Scientist: The target is the pilus assembly protein CpaE from Actinomycetota: MLSTDLARRLLAAGLNWSPMPGDRFVVDRPGLAEEVFYLADMTVEVHEFVGGSVIGFNGVAEWALDSVALEETVWLPREDQLRAVLGHDFVGLGRTEEGYAVVALVGGTPTTLVHRDAEEAYGLAVLEVLRSRI

The starting minibinder is: HISIPQAALSPKKTPAQNIRQFFLLLPLIIEKMREAGLSEEEIRKRAEEKTRSFFERLEKLFQ

A model of the two together, with the target as the first chain:
Amino acid sequence: MLSTDLARRLLAAGLNWSPMPGDRFVVDRPGLAEEVFYLADMTVEVHEFVGGSVIGFNGVAEWALDSVALEETVWLPREDQLRAVLGHDFVGLGRTEEGYAVVALVGGTPTTLVHRDAEEAYGLAVLEVLRSRI
Amino acid sequence: HISIPQAALSPKKTPAQNIRQFFLLLPLIIEKMREAGLSEEEIRKRAEEKTRSFFERLEKLFQ
Repeated sequence: MLSTDLARRLLAAGLNWSPMPGDRFVVDRPGLAEEVFYLADMTVEVHEFVGGSVIGFNGVAEWALDSVALEETVWLPREDQLRAVLGHDFVGLGRTEEGYAVVALVGGTPTTLVHRDAEEAYGLAVLEVLRSRI
Repeated sequence: HISIPQAALSPKKTPAQNIRQFFLLLPLIIEKMREAGLSEEEIRKRAEEKTRSFFERLEKLFQ
């Protein structure tokens, strides 16, 4: 599984999360950062300030009292999601004695990222690609 | 925003894991209510309602 440390590095490098059912995330708070949460099927309902139907308490929308802001979360993308982020920069996946090797175009140059965990290898590749696009 | 009660309830986890994760999230909900200026009585009432709703949803999900 993608490490939380690499997920934070991806976020810092500008990886955007568009939450979908079944997505994995951690809540970036003491005591919660080691707990992997899954977005339930009903969690993609709009919490973007939809006017007129929200009953507030002391001017605070009711949904704000039992939700977390996306800024408090860290997305843990899956292997397929990481490959989709690479898109046309994805070249290939291979097996080596040292683990999985992901080859991606980093600034147009084929670059190999190796890790024993395939998802981590994809994450390292996405990190290099994101950093190259600054 | 991500709804905390729904984030704590997933068919990909066991009932015990869902319960544990709900109670890890509940202090965050309480903190948000306190920051919003709700009285301790109102916080307790809402926390009890959310806990009841969570267990009702949990039972339905794992029938």

Colleague: All structures and binding effects here are model predictions, so experiments might show something different.

Scientist: Is the variant with binder substitutions K13L and R46I a downgrade from the start?

Colleague: No, it is predicted to be essentially a lateral move, so the start remains the baseline. Binder K13 only grazes target F37, whereas L13 packs against target Y38. In helix 3, I46 gives up the arginine's salt bridge to target E62. The gain and loss may cancel.

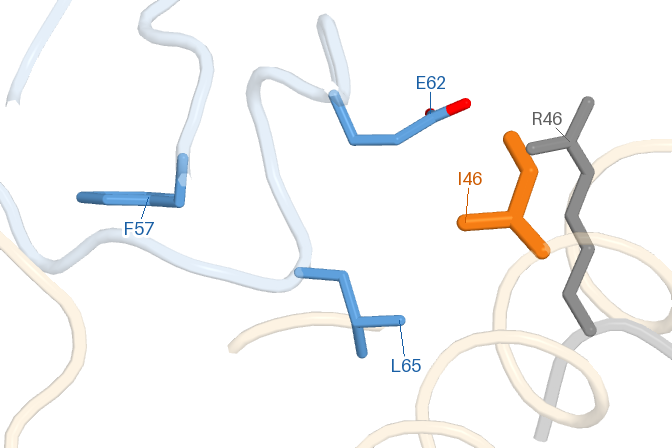
R46I near target F57, E62 and L65, with the old side chain gray, the new one orange and target residues blue. Each close-up shows one of several predicted models, with close polar atoms joined by dashes; some don't hold up in repeat predictions, and the text doesn't count them.

Scientist: Would you keep or drop the variant with I29P and L38R?

Colleague: Drop it; predicted binding suffers. Binder I29 lightly touches target L65 and D66, and loop residue L38 rests on target F57 and L65. The variant has no reliable pose, but proline may disrupt helix 2, and arginine brings charge to a hydrophobic patch.

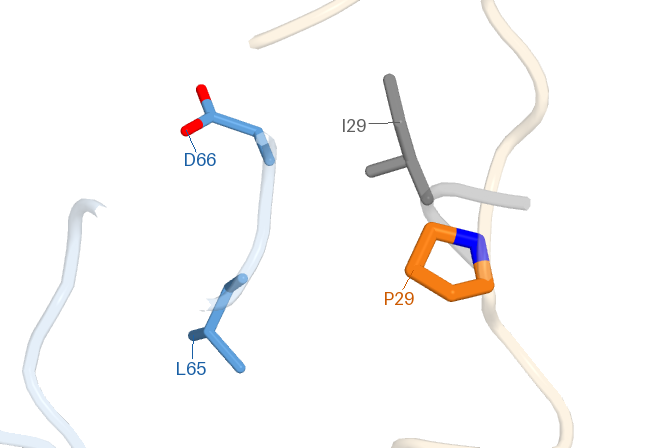
I29P laid onto the baseline pose, near target L65 and D66.

Scientist: Do K13V and L38K make the association less stable?

Colleague: No, the modelled association becomes more stable, and this is the new baseline. Binder V13 packs against target Y38, while K38 leaves target F57 and only brushes L65. The pose shifts, adding contacts from binder H1, K12 and Q21 to target S67, G22 and E35, respectively. Neither substitution can take sole credit, but position 38 evidently can accommodate a positive charge.

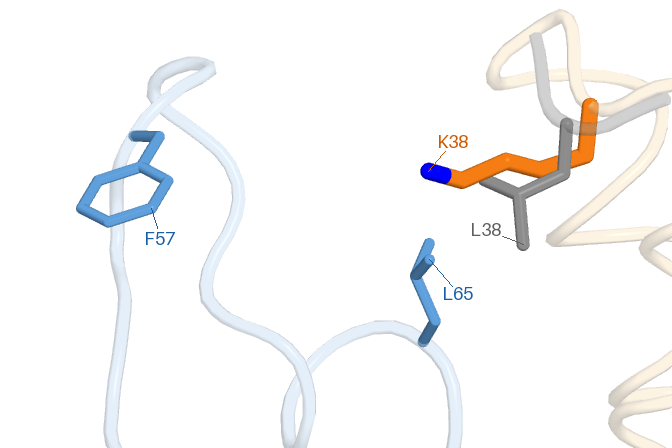
L38K beside target F57 and L65.

Scientist: Should P5I, A7G and R20Y together count as a downgrade?

Colleague: Yes, a large predicted downgrade, with no dependable pose. In the baseline, binder P5 grazes target A40, A7 sits lightly against target F25, F37 and Y38, and R20 forms a salt bridge with target E35. Tyrosine cannot supply that charge, and glycine may loosen helix 1.

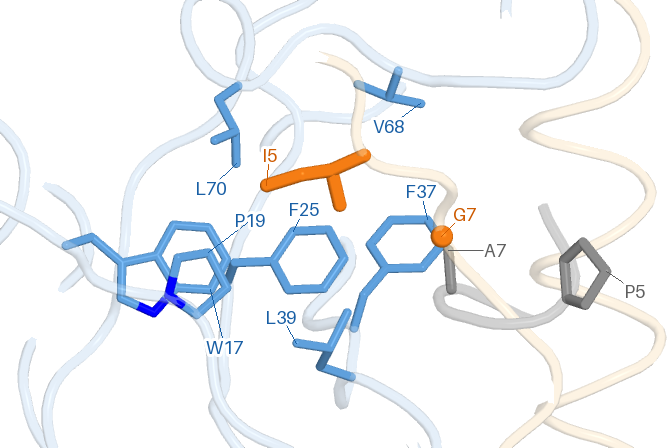
P5I and A7G laid onto the baseline pose, with target residues including F25, F37 and L39.

Scientist: Keep or drop I2M with Q21M?

Colleague: Drop it; computed binding suffers badly, and no convincing pose emerges. Binder I2 nestles among target W17, F25, L39 and L70, with a backbone hydrogen bond to V68. Binder Q21 hydrogen-bonds to target E35 and the backbone of V36. Methionine cannot reproduce the glutamine's bonds and may fit the hydrophobic cluster less well than branched isoleucine.

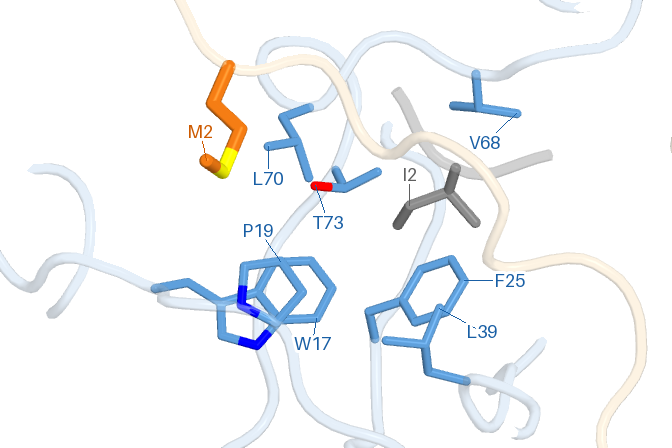
I2M laid onto the baseline pose, among target W17, F25, L39 and L70.

Scientist: Do L24W and M33L destabilize the association?

Colleague: Yes, it is predicted to be far less stable, with no trustworthy pose. Both positions lie in helix 2, where L24 packs against target L32 and E35, and M33 against target L65. Tryptophan may be too bulky, or leucine may lack methionine's reach.

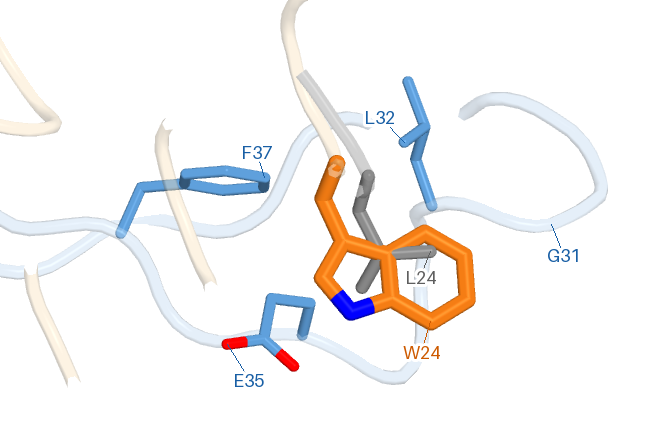
L24W near target G31, L32, E35 and F37.

Scientist: Is S10W with R57V a downgrade?

Colleague: Yes, a large one in the predictions, and the pose is uncertain. Binder S10 lies in a loop against target Y38, while R57 in helix 3 has no lasting target contact. Crowding by tryptophan is plausible, though β-branched valine could also weaken the helix.

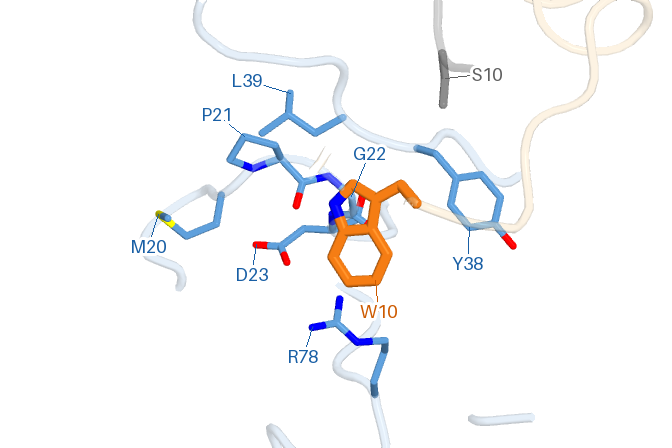
S10W laid onto the baseline pose, with target residues including G22, Y38 and L39.

Scientist: Would you keep the variant with P5Y, K12E and K50M?

Colleague: Keep it; predicted binding improves greatly, making it the baseline. Binder Y5 skims target M42 and D66 as well as A40. Binder E12 stays against target Y38 but leaves G22, and M50 still packs on target D66 without the lysine's salt bridge. Elsewhere, binder K38 pairs with target E62, while binder E31 loses its salt bridge to target R29. These contacts don't readily explain so large a gain.

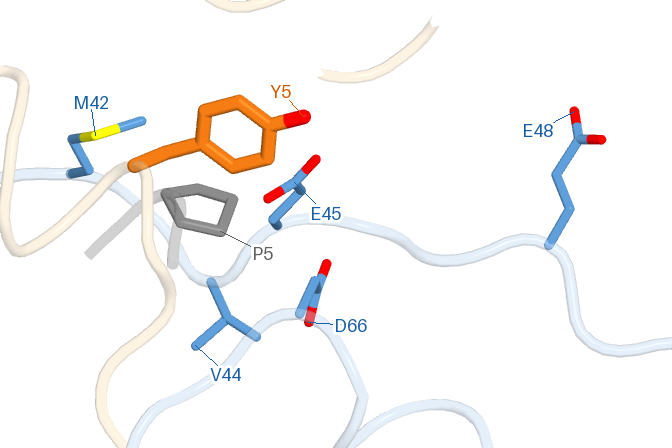
P5Y near target M42, V44, E45, E48 and D66.

Scientist: Do A7I and A36S make the association less stable?

Colleague: Yes, far less stable in the model, so the baseline stays. Binder A7 packs against target F37, and I7 reaches F25 and V68 too, but binder I2 loses its contact with F25. Binder S36 touches target L65 as alanine does. Isoleucine may crowd its neighbor out, or polar serine may suit L65 poorly.

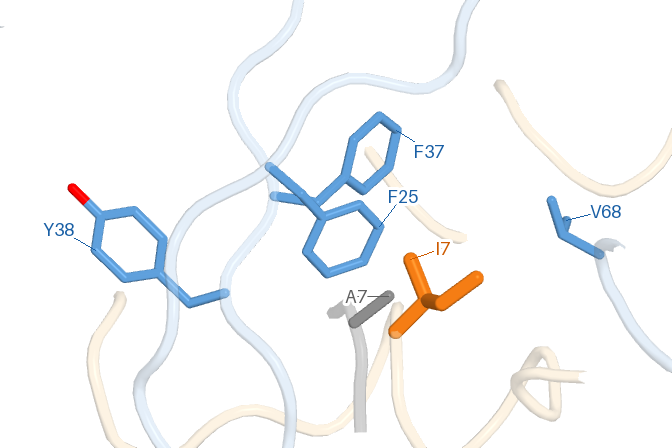
A7I beside target F25, F37, Y38 and V68.

Scientist: Is H1M with L25F a step down?

Colleague: No, essentially a lateral move by prediction, and it isn't carried forward. Replacing binder H1 trades target W63 and A64 for V68, keeping S67 and A69. Binder F25 holds on to target F37 and exchanges L32 for V68. The packing seems rearranged rather than improved.

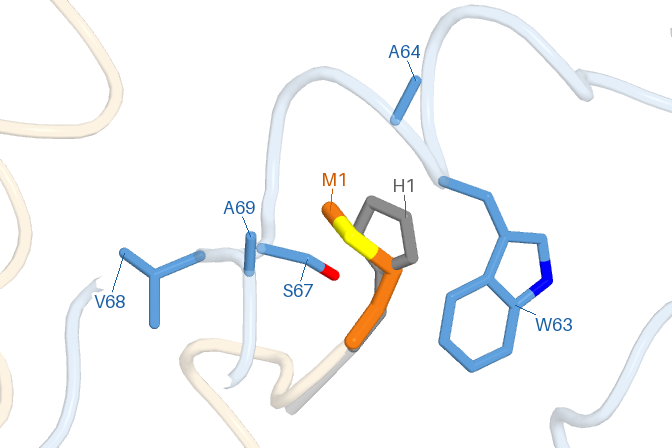
H1M near target W63, A64, S67, V68 and A69.

Scientist: Keep or drop R20S, Q21E and G37I?

Colleague: Drop them; expected binding falls sharply, with no reliable pose. Binder R20 and Q21 both engage target E35. Serine removes the salt bridge, and glutamate puts a negative charge beside that acid, probably repelling it. Binder G37 only grazes target F57, but isoleucine could also strain its loop.

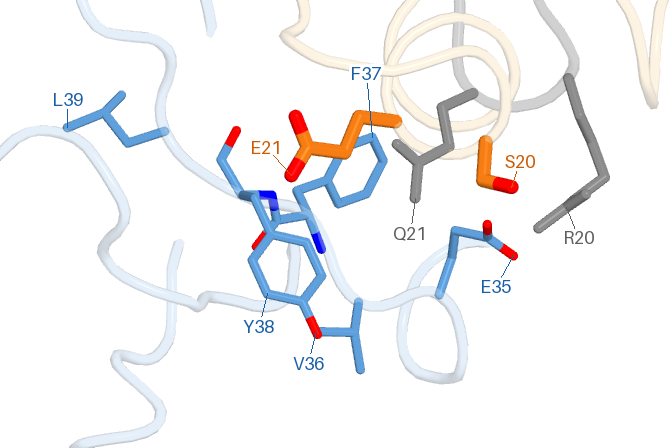
Q21E and R20S laid onto the baseline pose, near target E35, V36 and F37.

Scientist: Do Y5L, K32L and R57F make the complex less stable?

Colleague: Yes, the computed association is much less stable, so they are dropped. Binder L5 packs on target M42, and the binder's new F57 meets the target's F57. However, replacing binder K32 removes a salt bridge to target E72, and binder H1 loses target W63 and A64. Those losses may outweigh the added hydrophobic contact.

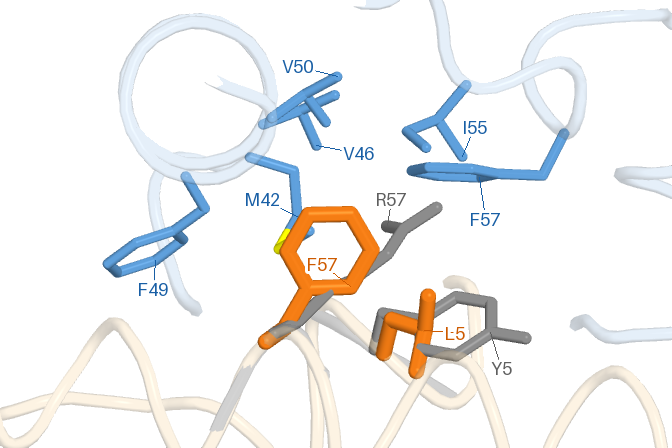
R57F and Y5L, with the old binder laid onto the new pose, near target M42, F49, I55 and F57.

Scientist: Is I29M with K38L a downgrade?

Colleague: No, a predicted upgrade, and it becomes the baseline. Binder M29 packs against target D66 and S67, as isoleucine does. Restoring L38 trades the lysine's salt bridge with target E62 for packing on target F57 and L65. Binder R46 takes over E62, and binder E31 pairs with target R29 again. Covering the hydrophobic patch while still satisfying the acid may be the benefit, though M29 could contribute.

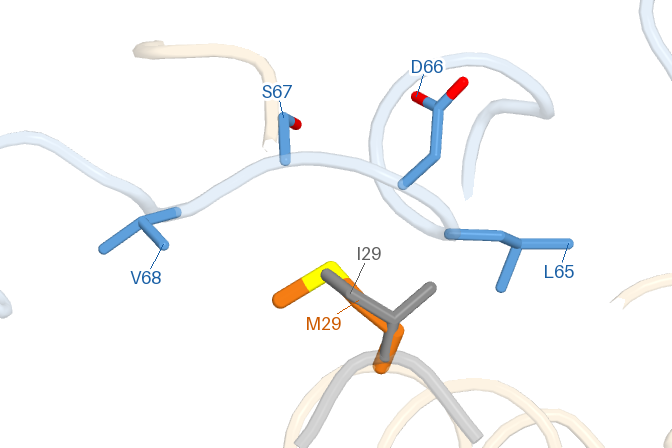
I29M beside target L65, D66, S67 and V68.

Scientist: Would you keep L25M with M50F?

Colleague: No, drop it; modelled binding suffers. Binder M25 retains the leucine's contacts with target L32 and F37, and F50 still lies against target D66. With the partners unchanged, the contacts don't explain the decline.

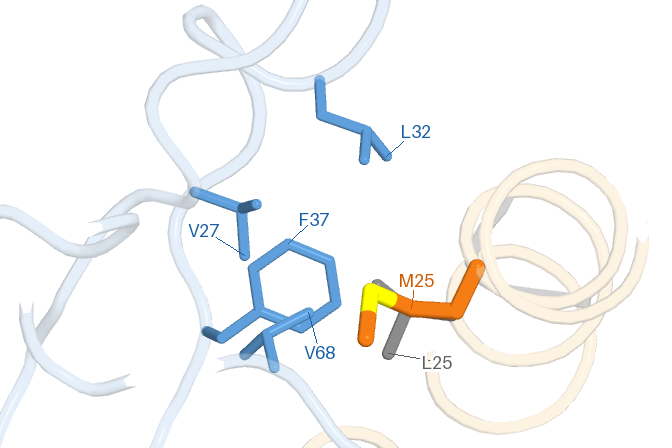
L25M near target V27, L32, F37 and V68.

Scientist: Do E49R and K60E make the association less stable?

Colleague: No, predicted stability is about the same, and the baseline stands. Neither helix 3 position touches the target consistently beforehand, and afterward R49 merely brushes target E48. These charge reversals are probably too peripheral to matter.

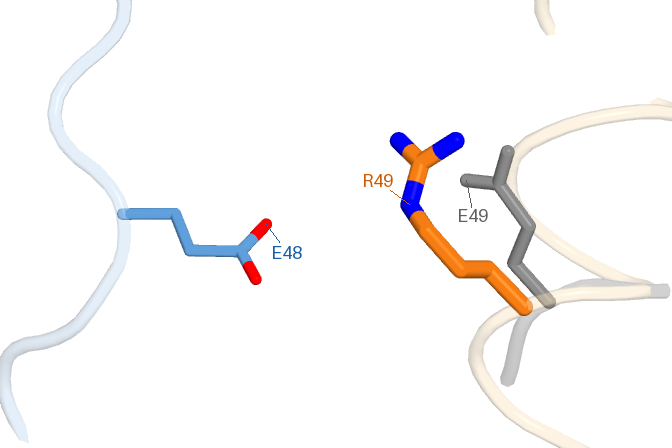
E49R near target E48.

Scientist: Is E49R with L61A a downgrade?

Colleague: No, another predicted lateral move, and it isn't adopted. Neither position has a persistent target contact before or after. Binder Q17 gains a hydrogen bond to target E35, without apparent benefit.

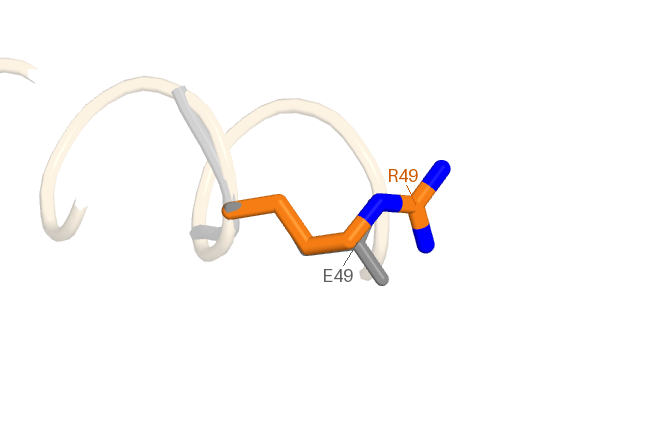
E49R, with no target residue close enough to be drawn.

Scientist: Which design is best overall?

Colleague: The one carrying P5Y, K12E, K13V, I29M and K50M, with leucine back at 38. It is predicted to bind far better than the start, with a confidently modelled interface.

Its sequence is: HISIYQAALSPEVTPAQNIRQFFLLLPLMIEKMREAGLSEEEIRKRAEEMTRSFFERLEKLFQ

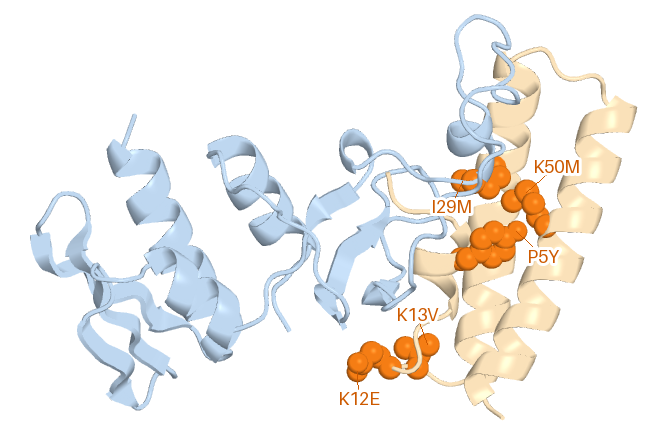
The whole final complex, with the target pale blue, the binder pale orange and side chains that differ from the start as orange spheres.

Scientist: What does this target want from a binder?

Colleague: The predictions favor well-fitted hydrophobic side chains bordered by specific polar pairs, although the substitutions come in groups, so individual roles are inferred. Binder I2 fills the cluster of target W17, F25, L39 and L70, while the backbones of I2 and I4 bond to target V68 and D66. Binder Y5 meets target M42, and S10, E12 and V13 gather around target Y38. Medium-sized hydrophobics suit binder 24 and 25, near target L32, E35 and F37, and binder 33 and 38, against target L65. Methionines at 29 and 50 lie against target D66.

On the polar side, the predictions favor binder R20 and Q21 facing target E35, with binder E31, K32 and R46 pairing with target R29, E72 and E62, respectively. They argue against removing the partners of E35 or placing an acid beside it, against proline within helix 2, and against extra bulk at binder 7, 10 or 24. Additional contacts alone do not ensure better predicted binding.